Scientist: The target is Endonuclease VII: MIWTKDKLWELKELYENPFNNAKEIAEHFNMSVRELYNLAHRKGFVRGTYQEFGYQKCSTCKQILEANSDNFYINKNYKNGFGYECRPCARKRRMKKYYINKDVEK

The starting nanobody is: EVQLQESGGGLVQAGGSLRLSCAASGSIFRVLNMGWYRQAPGKQREVVAVIKALGKTYYVDSVKGRFTISRDNAKNTVYLQMNSLKPEDTAVYYCNVLGGPRGGGEEWGKGTLVTVSS

This is the structural model for those sequences.
């Protein structure tokens, strides 16, 4: 593949966004995932974090949710002001018996 | 920075169709994951559909099979095709960036009103 500045910029933006799957990016550019990681390493592209994008992973169910009071309880002991267990998971833990797990799929 | 403008809302009878458009500015559009959201009176804004930069889509259950999100990178535009509309779909509809560039896309536009009458 011939890497124009425009294509390389596109690859960088897609790669550094943690919501983008590396396999999908590699397929888009007609390369293997290994080749993608090697190129990113050579160019200094670094995967972004969910926190940089305003999200966090629930410590229990591992779902990626917007870091806000709708999804997490306020906790002033944490830097971002929220606990890391999502509201549905915290409710199930308090009940100790039974759960209804609703994935927030966007 | 991305500026977004929604259009295409209106009054439509139940069972009807509408297509919403979200025009974006800037060359960064083609690498953004985009979503349509809606807010009914007295309710919180909710996600309706998402389209990722590389084309994968997600829908909430209440619209699955009726709504289709799509994008045209040449026109910097996201669409929401809404078919089989119900009165419950009445809301102001917004587009926005989901998990976008570092720093996030947290600016909300004015939206476009969709009213579905019985």
């Amino acid at each position: 593949m011939i890497w124009t500045k425009d294509k390389l910029w596109e690859l960088k933006e897609l790669y550094e966004n943690p919501f983008n799957n590396a396999k999908e990016i590699a397929e888009h550019f007609n390369m293997s995932v290994r080749e993608l990681y090697n190129l990113a390493h050579r160019k200094g592209f670094v995967r972004g974090t969910y926190q940089e994008f305003g999200y966090q992973k629930c410590s229990t169910c591992k779902q990626i949710l917007e870091a806000n009071s709708d999804n997490f309880y306020i906790n002033k002991n944490y830097k971002n002001g929220f606990g890391y267990e999502c509201r549905p998971c915290a409710r199930k833990r308090r009940m100790k018996k039974y759960y209804i797990n609703k994935d927030v799929e966007k | 920075e991305v500026q977004l403008q929604e259009s295409g809302g209106g009054l439509v009878q139940a069972g009807g169709s509408l297509r919403l458009s979200c025009a974006a500015s800037g060359s960064i559009f083609r690498v953004l994951n985009m979503g349509w959201y809606r807010q009914a009176p007295g309710k919180q804004r909710e996600v309706v559909a998402v389209i990722k930069a590389l084309g994968k889509t997600y829908y909430v259950d209440s619209v699955k099979g009726r709504f289709t999100i799509s994008r045209d990178n040449a026109k910097n535009t996201v669409y929401l095709q809404m078919n089989s509309l119900k009165p419950e779909d009445t809301a102001v509809y917004y587009c926005n960036v989901l998990g976008g560039p570092r720093g996030g896309g947290e600016e909300w536009g004015k939206g476009t009103l969709v009213t579905v009458s019985s």

All structures and outcomes here are computed predictions, not experimental measurements.

Numbering sequentially along each chain, what do G99->L, G100->V and P101->L do in the binder's CDR3?

Colleague: G99's backbone hydrogen-bonds to target N17, G100 grazes target N17 and F53, and P101 grazes F53. With the three mutations, predicted binding is reduced. No reliable pose emerges, perhaps because the loop cannot accommodate the added bulk. The starting design stays.

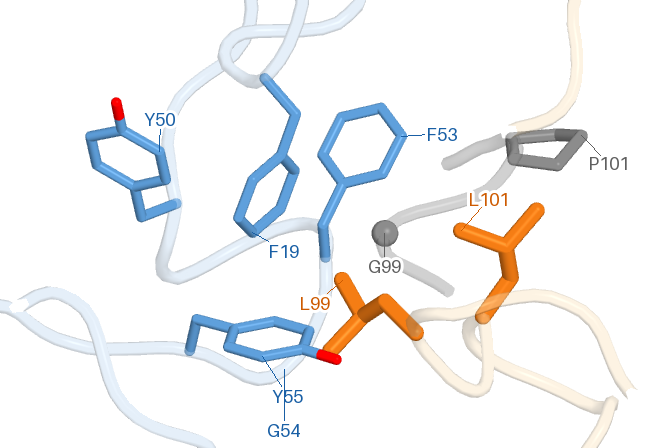
G99->L and P101->L are overlaid on the earlier pose near target F19, F53 and Y55, with old side chains gray, new ones orange and target residues blue. Each close-up shows one of several predicted models, with close polar atoms joined by dashes; some don't hold up in repeat predictions, and the text doesn't count them.

Scientist: What about I28->T in CDR1, where isoleucine rests against target W9?

Colleague: The modelled interface improves, making this the running best. Threonine still rests against W9, so the contacts don't explain the gain, though a smaller, more polar residue may suit a partly exposed spot.

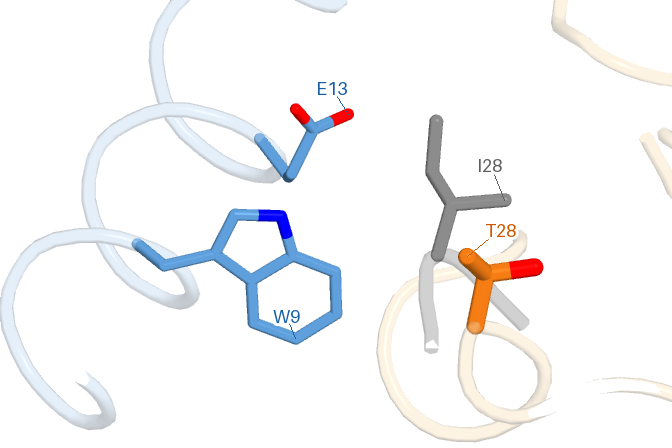
I28->T is shown with target W9 and E13.

Scientist: Suppose T28->I is combined with K52->F in CDR2 and G99->V?

Colleague: T28 lies against target W9, K52 hydrogen-bonds to target F19's backbone and forms a salt bridge with E24, and G99 now skims target F19, F53 and Y55. Predicted affinity decreases. The pose shifts, with I28, F52 and V99 meeting target W9, F19 and F53, respectively. Binder P101 gains packing against F53 while R102 loses it, and binder N33 loses its hydrogen bond to target N20. Hydrophobic contacts may not repay the lost polar ones, but no mutation is isolated.

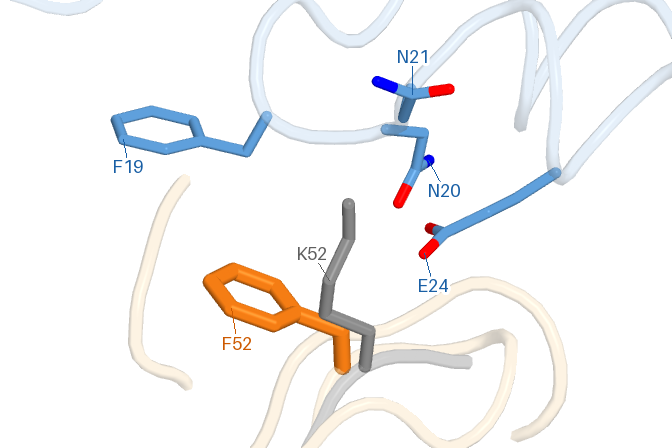
K52->F appears beside target F19, N20, N21 and E24.

Scientist: How do N33->Y in CDR1, L98->I and G100->D fare together?

Colleague: N33 hydrogen-bonds to target N20, L98 sits against target F19, and G100 brushes target Y55. This variant is predicted to bind far worse. Its placement is uncertain, and any of the three could be responsible.

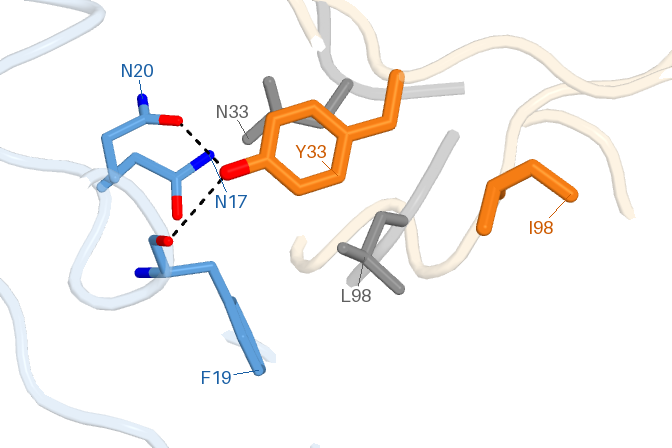
N33->Y and L98->I are drawn with target N17, F19 and N20.

Scientist: And A53->Y in CDR2, where alanine only just reaches target L14?

Colleague: The predicted effect is strongly negative, with no dependable pose. Light contact need not mean spare room, and the ring probably crowds the target.

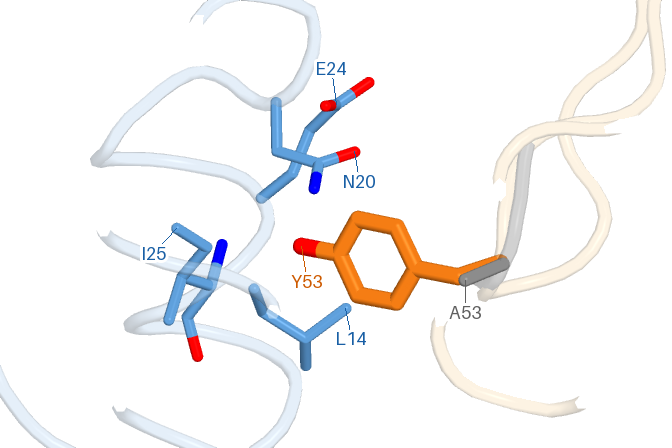
A53->Y is overlaid on the earlier pose near target L14, N20, E24 and I25.

Scientist: What happens with R30->K, N33->G and G100->L?

Colleague: In CDR1, R30 pairs with target D6 and leans on W9, while N33 bonds to target N20. G100 grazes target Y55. The modelled interface deteriorates. K30 merely brushes target W9 and E10, G33 has no lasting partner, and L100 skims target F53. Binder G99 gains a backbone bond to target N17, and P101 replaces R102 against F53. The CDR1 losses plausibly outweigh those gains.

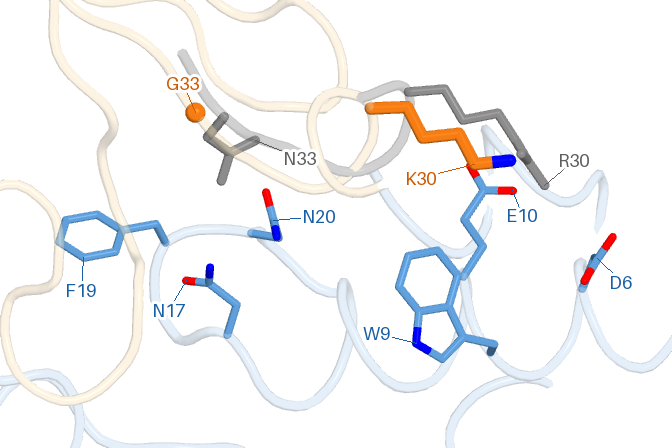
R30->K and N33->G are shown with target D6, W9, E10 and N20.

Scientist: What does N33->Y do alone, replacing the asparagine bonded to target N20?

Colleague: Predicted binding is greatly reduced, and no pose is trustworthy. This mutation is therefore damaging without the two that accompanied it earlier. Tyrosine is likely too long to reproduce the small amide's hydrogen bond.

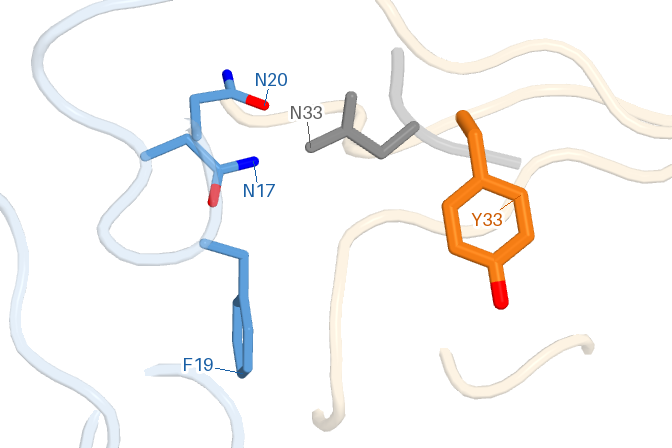
N33->Y appears with target N17, F19 and N20.

Scientist: In CDR3, R102 lies against target F53. What about R102->I?

Colleague: Predicted affinity decreases sharply. The binder has no convincing placement. Isoleucine lacks arginine's reach and positive charge, which may matter beside acidic target residues such as E52.

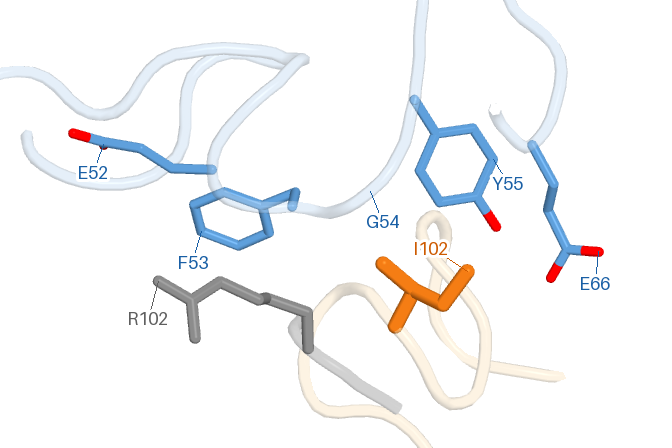
R102->I is overlaid on the earlier pose near target E52, F53, Y55 and E66.

Scientist: Next door, P101 has no consistent target contact. What does P101->I do?

Colleague: Predicted binding is improved, so I101 joins T28 in the running best. Isoleucine only brushes target E52 and F53, but binder R102 gains a salt bridge with E52, while K52 loses its bond to target F19's backbone. The benefit may be indirect, with removal of proline's ring letting the loop position R102 better.

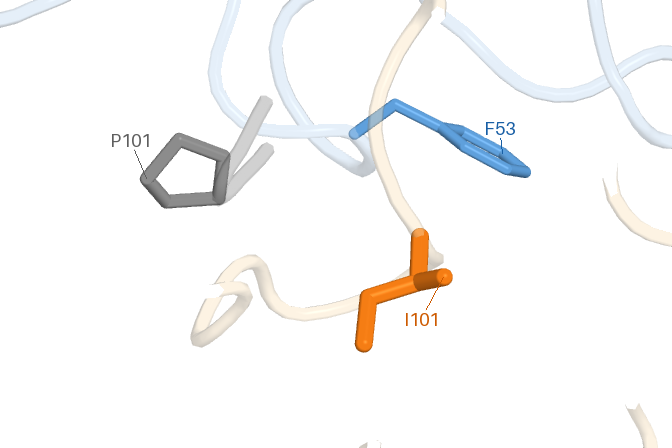
P101->I is shown near target F53, with the old binder laid onto the new pose.

Scientist: How about L54->V in CDR2, with L98->F and E106->N in CDR3?

Colleague: L54 nestles among target L14, E24, I25 and H28. L98 currently has no stable contact, and E106 sits near the like-charged target E66. The predicted effect is positive, and all three enter the running best. V54 keeps only the H28 packing, F98 grazes target F19, and N106 has no steady partner. Binder K52 regains its bond to F19's backbone. Relief of charge repulsion is plausible, but no single mutation can take the credit.

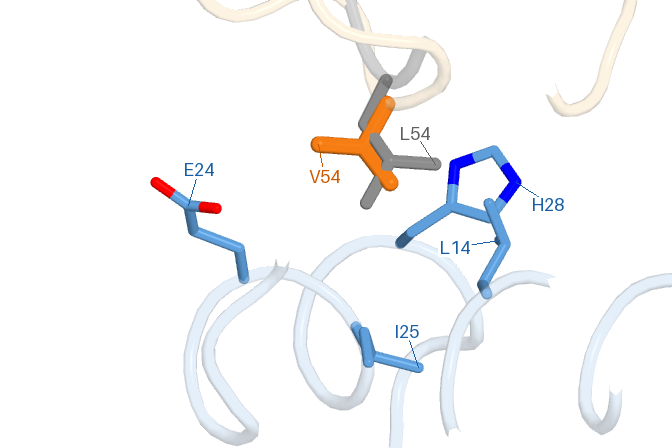
L54->V is drawn among target L14, E24, I25 and H28.

Scientist: With V54 against target H28, what follows from V54->K?

Colleague: The modelled interface deteriorates severely, leaving no reliable pose. Although target E24 is nearby, L14 and I25 make this patch partly hydrophobic, which probably suits leucine or valine better than a long, charged side chain.

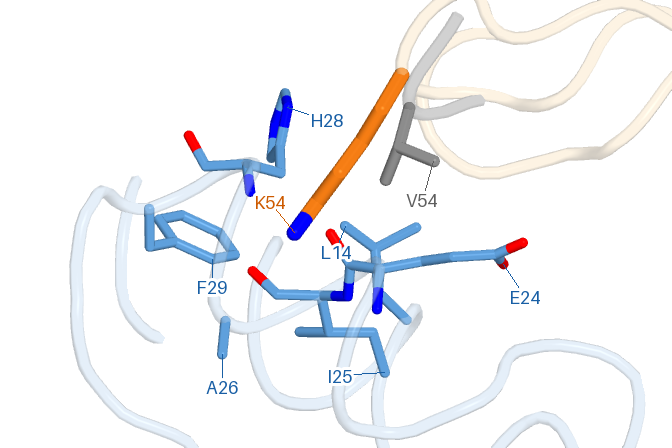
V54->K is overlaid on the earlier pose near target L14, E24, I25 and H28.

Scientist: And S27->N in CDR1, together with G99->P and G100->L?

Colleague: All three original residues make only glancing contacts: S27 with target W9, both glycines with target F53 and Y55, and G99 also with F19. The variant is predicted to bind much worse. N27 still grazes W9, P99 presses against F19 and Y55, and L100 meets target E66 while its backbone bonds to Y55. These added contacts don't explain the drop, though replacing both glycines may strain the loop.

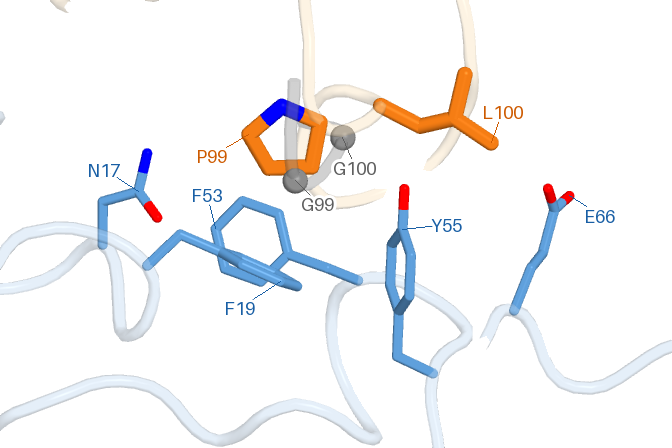
G99->P and G100->L appear with target F19, F53, Y55 and E66.

Scientist: I101 lightly touches target E52 and F53. What does I101->W do?

Colleague: Predicted binding is essentially unchanged, and the running best keeps isoleucine. Tryptophan makes the same faint contacts, suggesting that its extra surface goes unused.

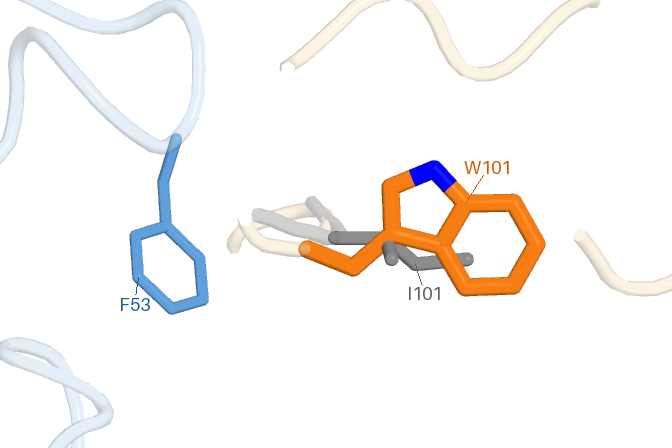
I101->W is shown beside target F53.

Scientist: What about G100->S, where glycine skims target F53 and Y55?

Colleague: Predicted affinity decreases. Serine grazes target N17 and F53, and new backbone hydrogen bonds link binder G99 to N17 and binder G105 to F53 and Y55. However, binder N33 loses its bond to target N20. The loop apparently rearranges at the expense of a more valuable contact.

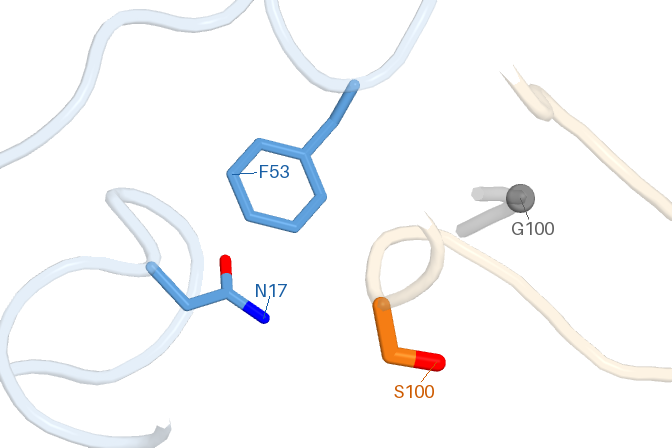
G100->S is shown near target N17 and F53, with the old binder laid onto the new pose.

Scientist: And I101->P, replacing the isoleucine that brushes target E52 and F53?

Colleague: The predicted effect is negative. Proline just reaches F53, binder G99 gains a backbone bond to target N17, and binder N106 bonds to and rests against target Y55. Despite those additions, this agrees with the earlier comparison at 101, and proline's backbone constraint is a likely cause.

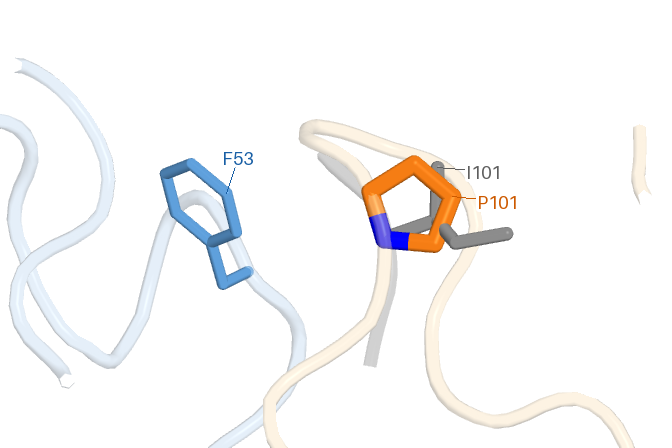
I101->P is drawn next to target F53.

Scientist: How does K52->S fare?

Colleague: K52 bonds to target F19's backbone, lies against N20 and pairs with E24. With serine, predicted binding is greatly reduced. No dependable pose remains, presumably because serine is too short to span those partners and has no charge to offer E24.

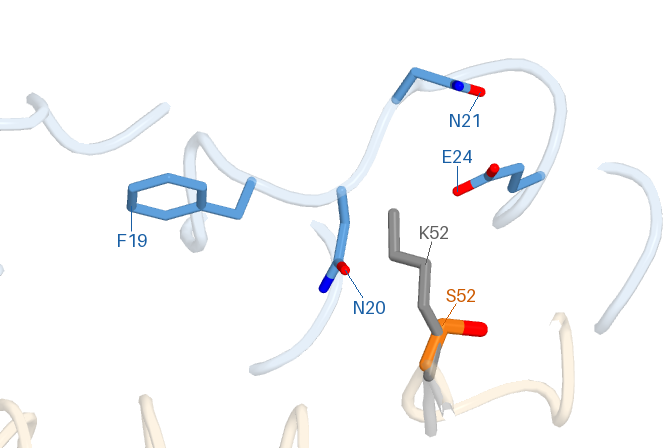
K52->S is overlaid on the earlier pose near target F19, N20, N21 and E24.

Scientist: What does R102->I do in the current running best?

Colleague: Here R102 forms both a salt bridge with target E16 and a hydrogen bond to its backbone, and rests against F53. Predicted affinity decreases steeply. Isoleucine retains the F53 packing but loses both links to E16, suggesting that hydrophobic contact alone is insufficient here.

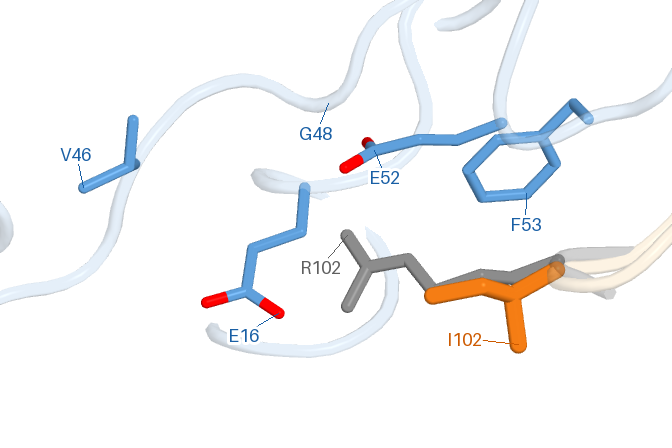
R102->I appears with target E16, E52 and F53.

Scientist: And N33->D, at the hydrogen bond to target N20?

Colleague: The variant is predicted to bind far worse and cannot be placed reliably. Aspartate is about asparagine's size, so the likely problem is its negative charge or the loss of the amide's hydrogen-bond donor.

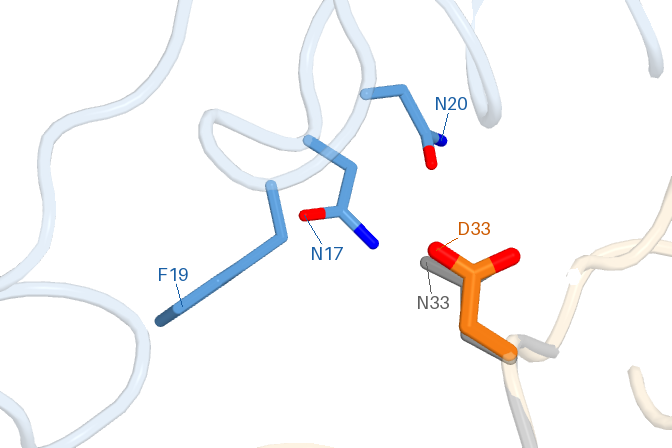
N33->D is overlaid on the earlier pose near target N17, F19 and N20.

Scientist: Which design is best overall?

Colleague: The one carrying I28->T, L54->V, L98->F, P101->I and E106->N. It has a confidently modelled interface and is predicted to bind far better than the start. Its sequence is: EVQLQESGGGLVQAGGSLRLSCAASGSTFRVLNMGWYRQAPGKQREVVAVIKAVGKTYYVDSVKGRFTISRDNAKNTVYLQMNSLKPEDTAVYYCNVFGGIRGGGNEWGKGTLVTVSS

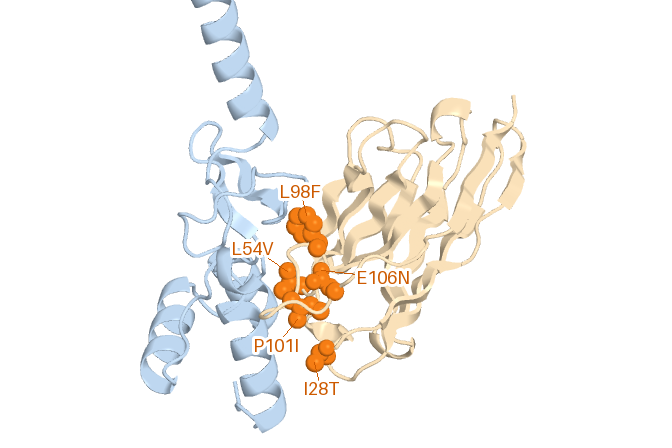
The whole final complex shows the target in pale blue and the binder in pale orange, with side chains that differ from the start as orange spheres.

Scientist: So what does this target want from a binder?

Colleague: The predictions favor long, positively charged side chains facing its acidic residues: binder K52 at E24, R102 at E16 and F53, and, less directly tested, R30 at D6. Binder K56 and Y58 also engage target E24, and G103 bonds backbone to backbone with target E52. Position 33 does best with asparagine's neutral amide facing target N20.

Binder T28, R30 and V31 cover target W9, while a modest hydrophobic residue at 54 meets target H28. In CDR3, the predictions favor glycine at 100, probably also at 99, and isoleucine or tryptophan over proline at 101. They disfavor tyrosine at 53, lysine at 54, and tyrosine or aspartate at 33. They also weigh against giving up the polar contacts of 33, 52 and 102 for extra contacts elsewhere.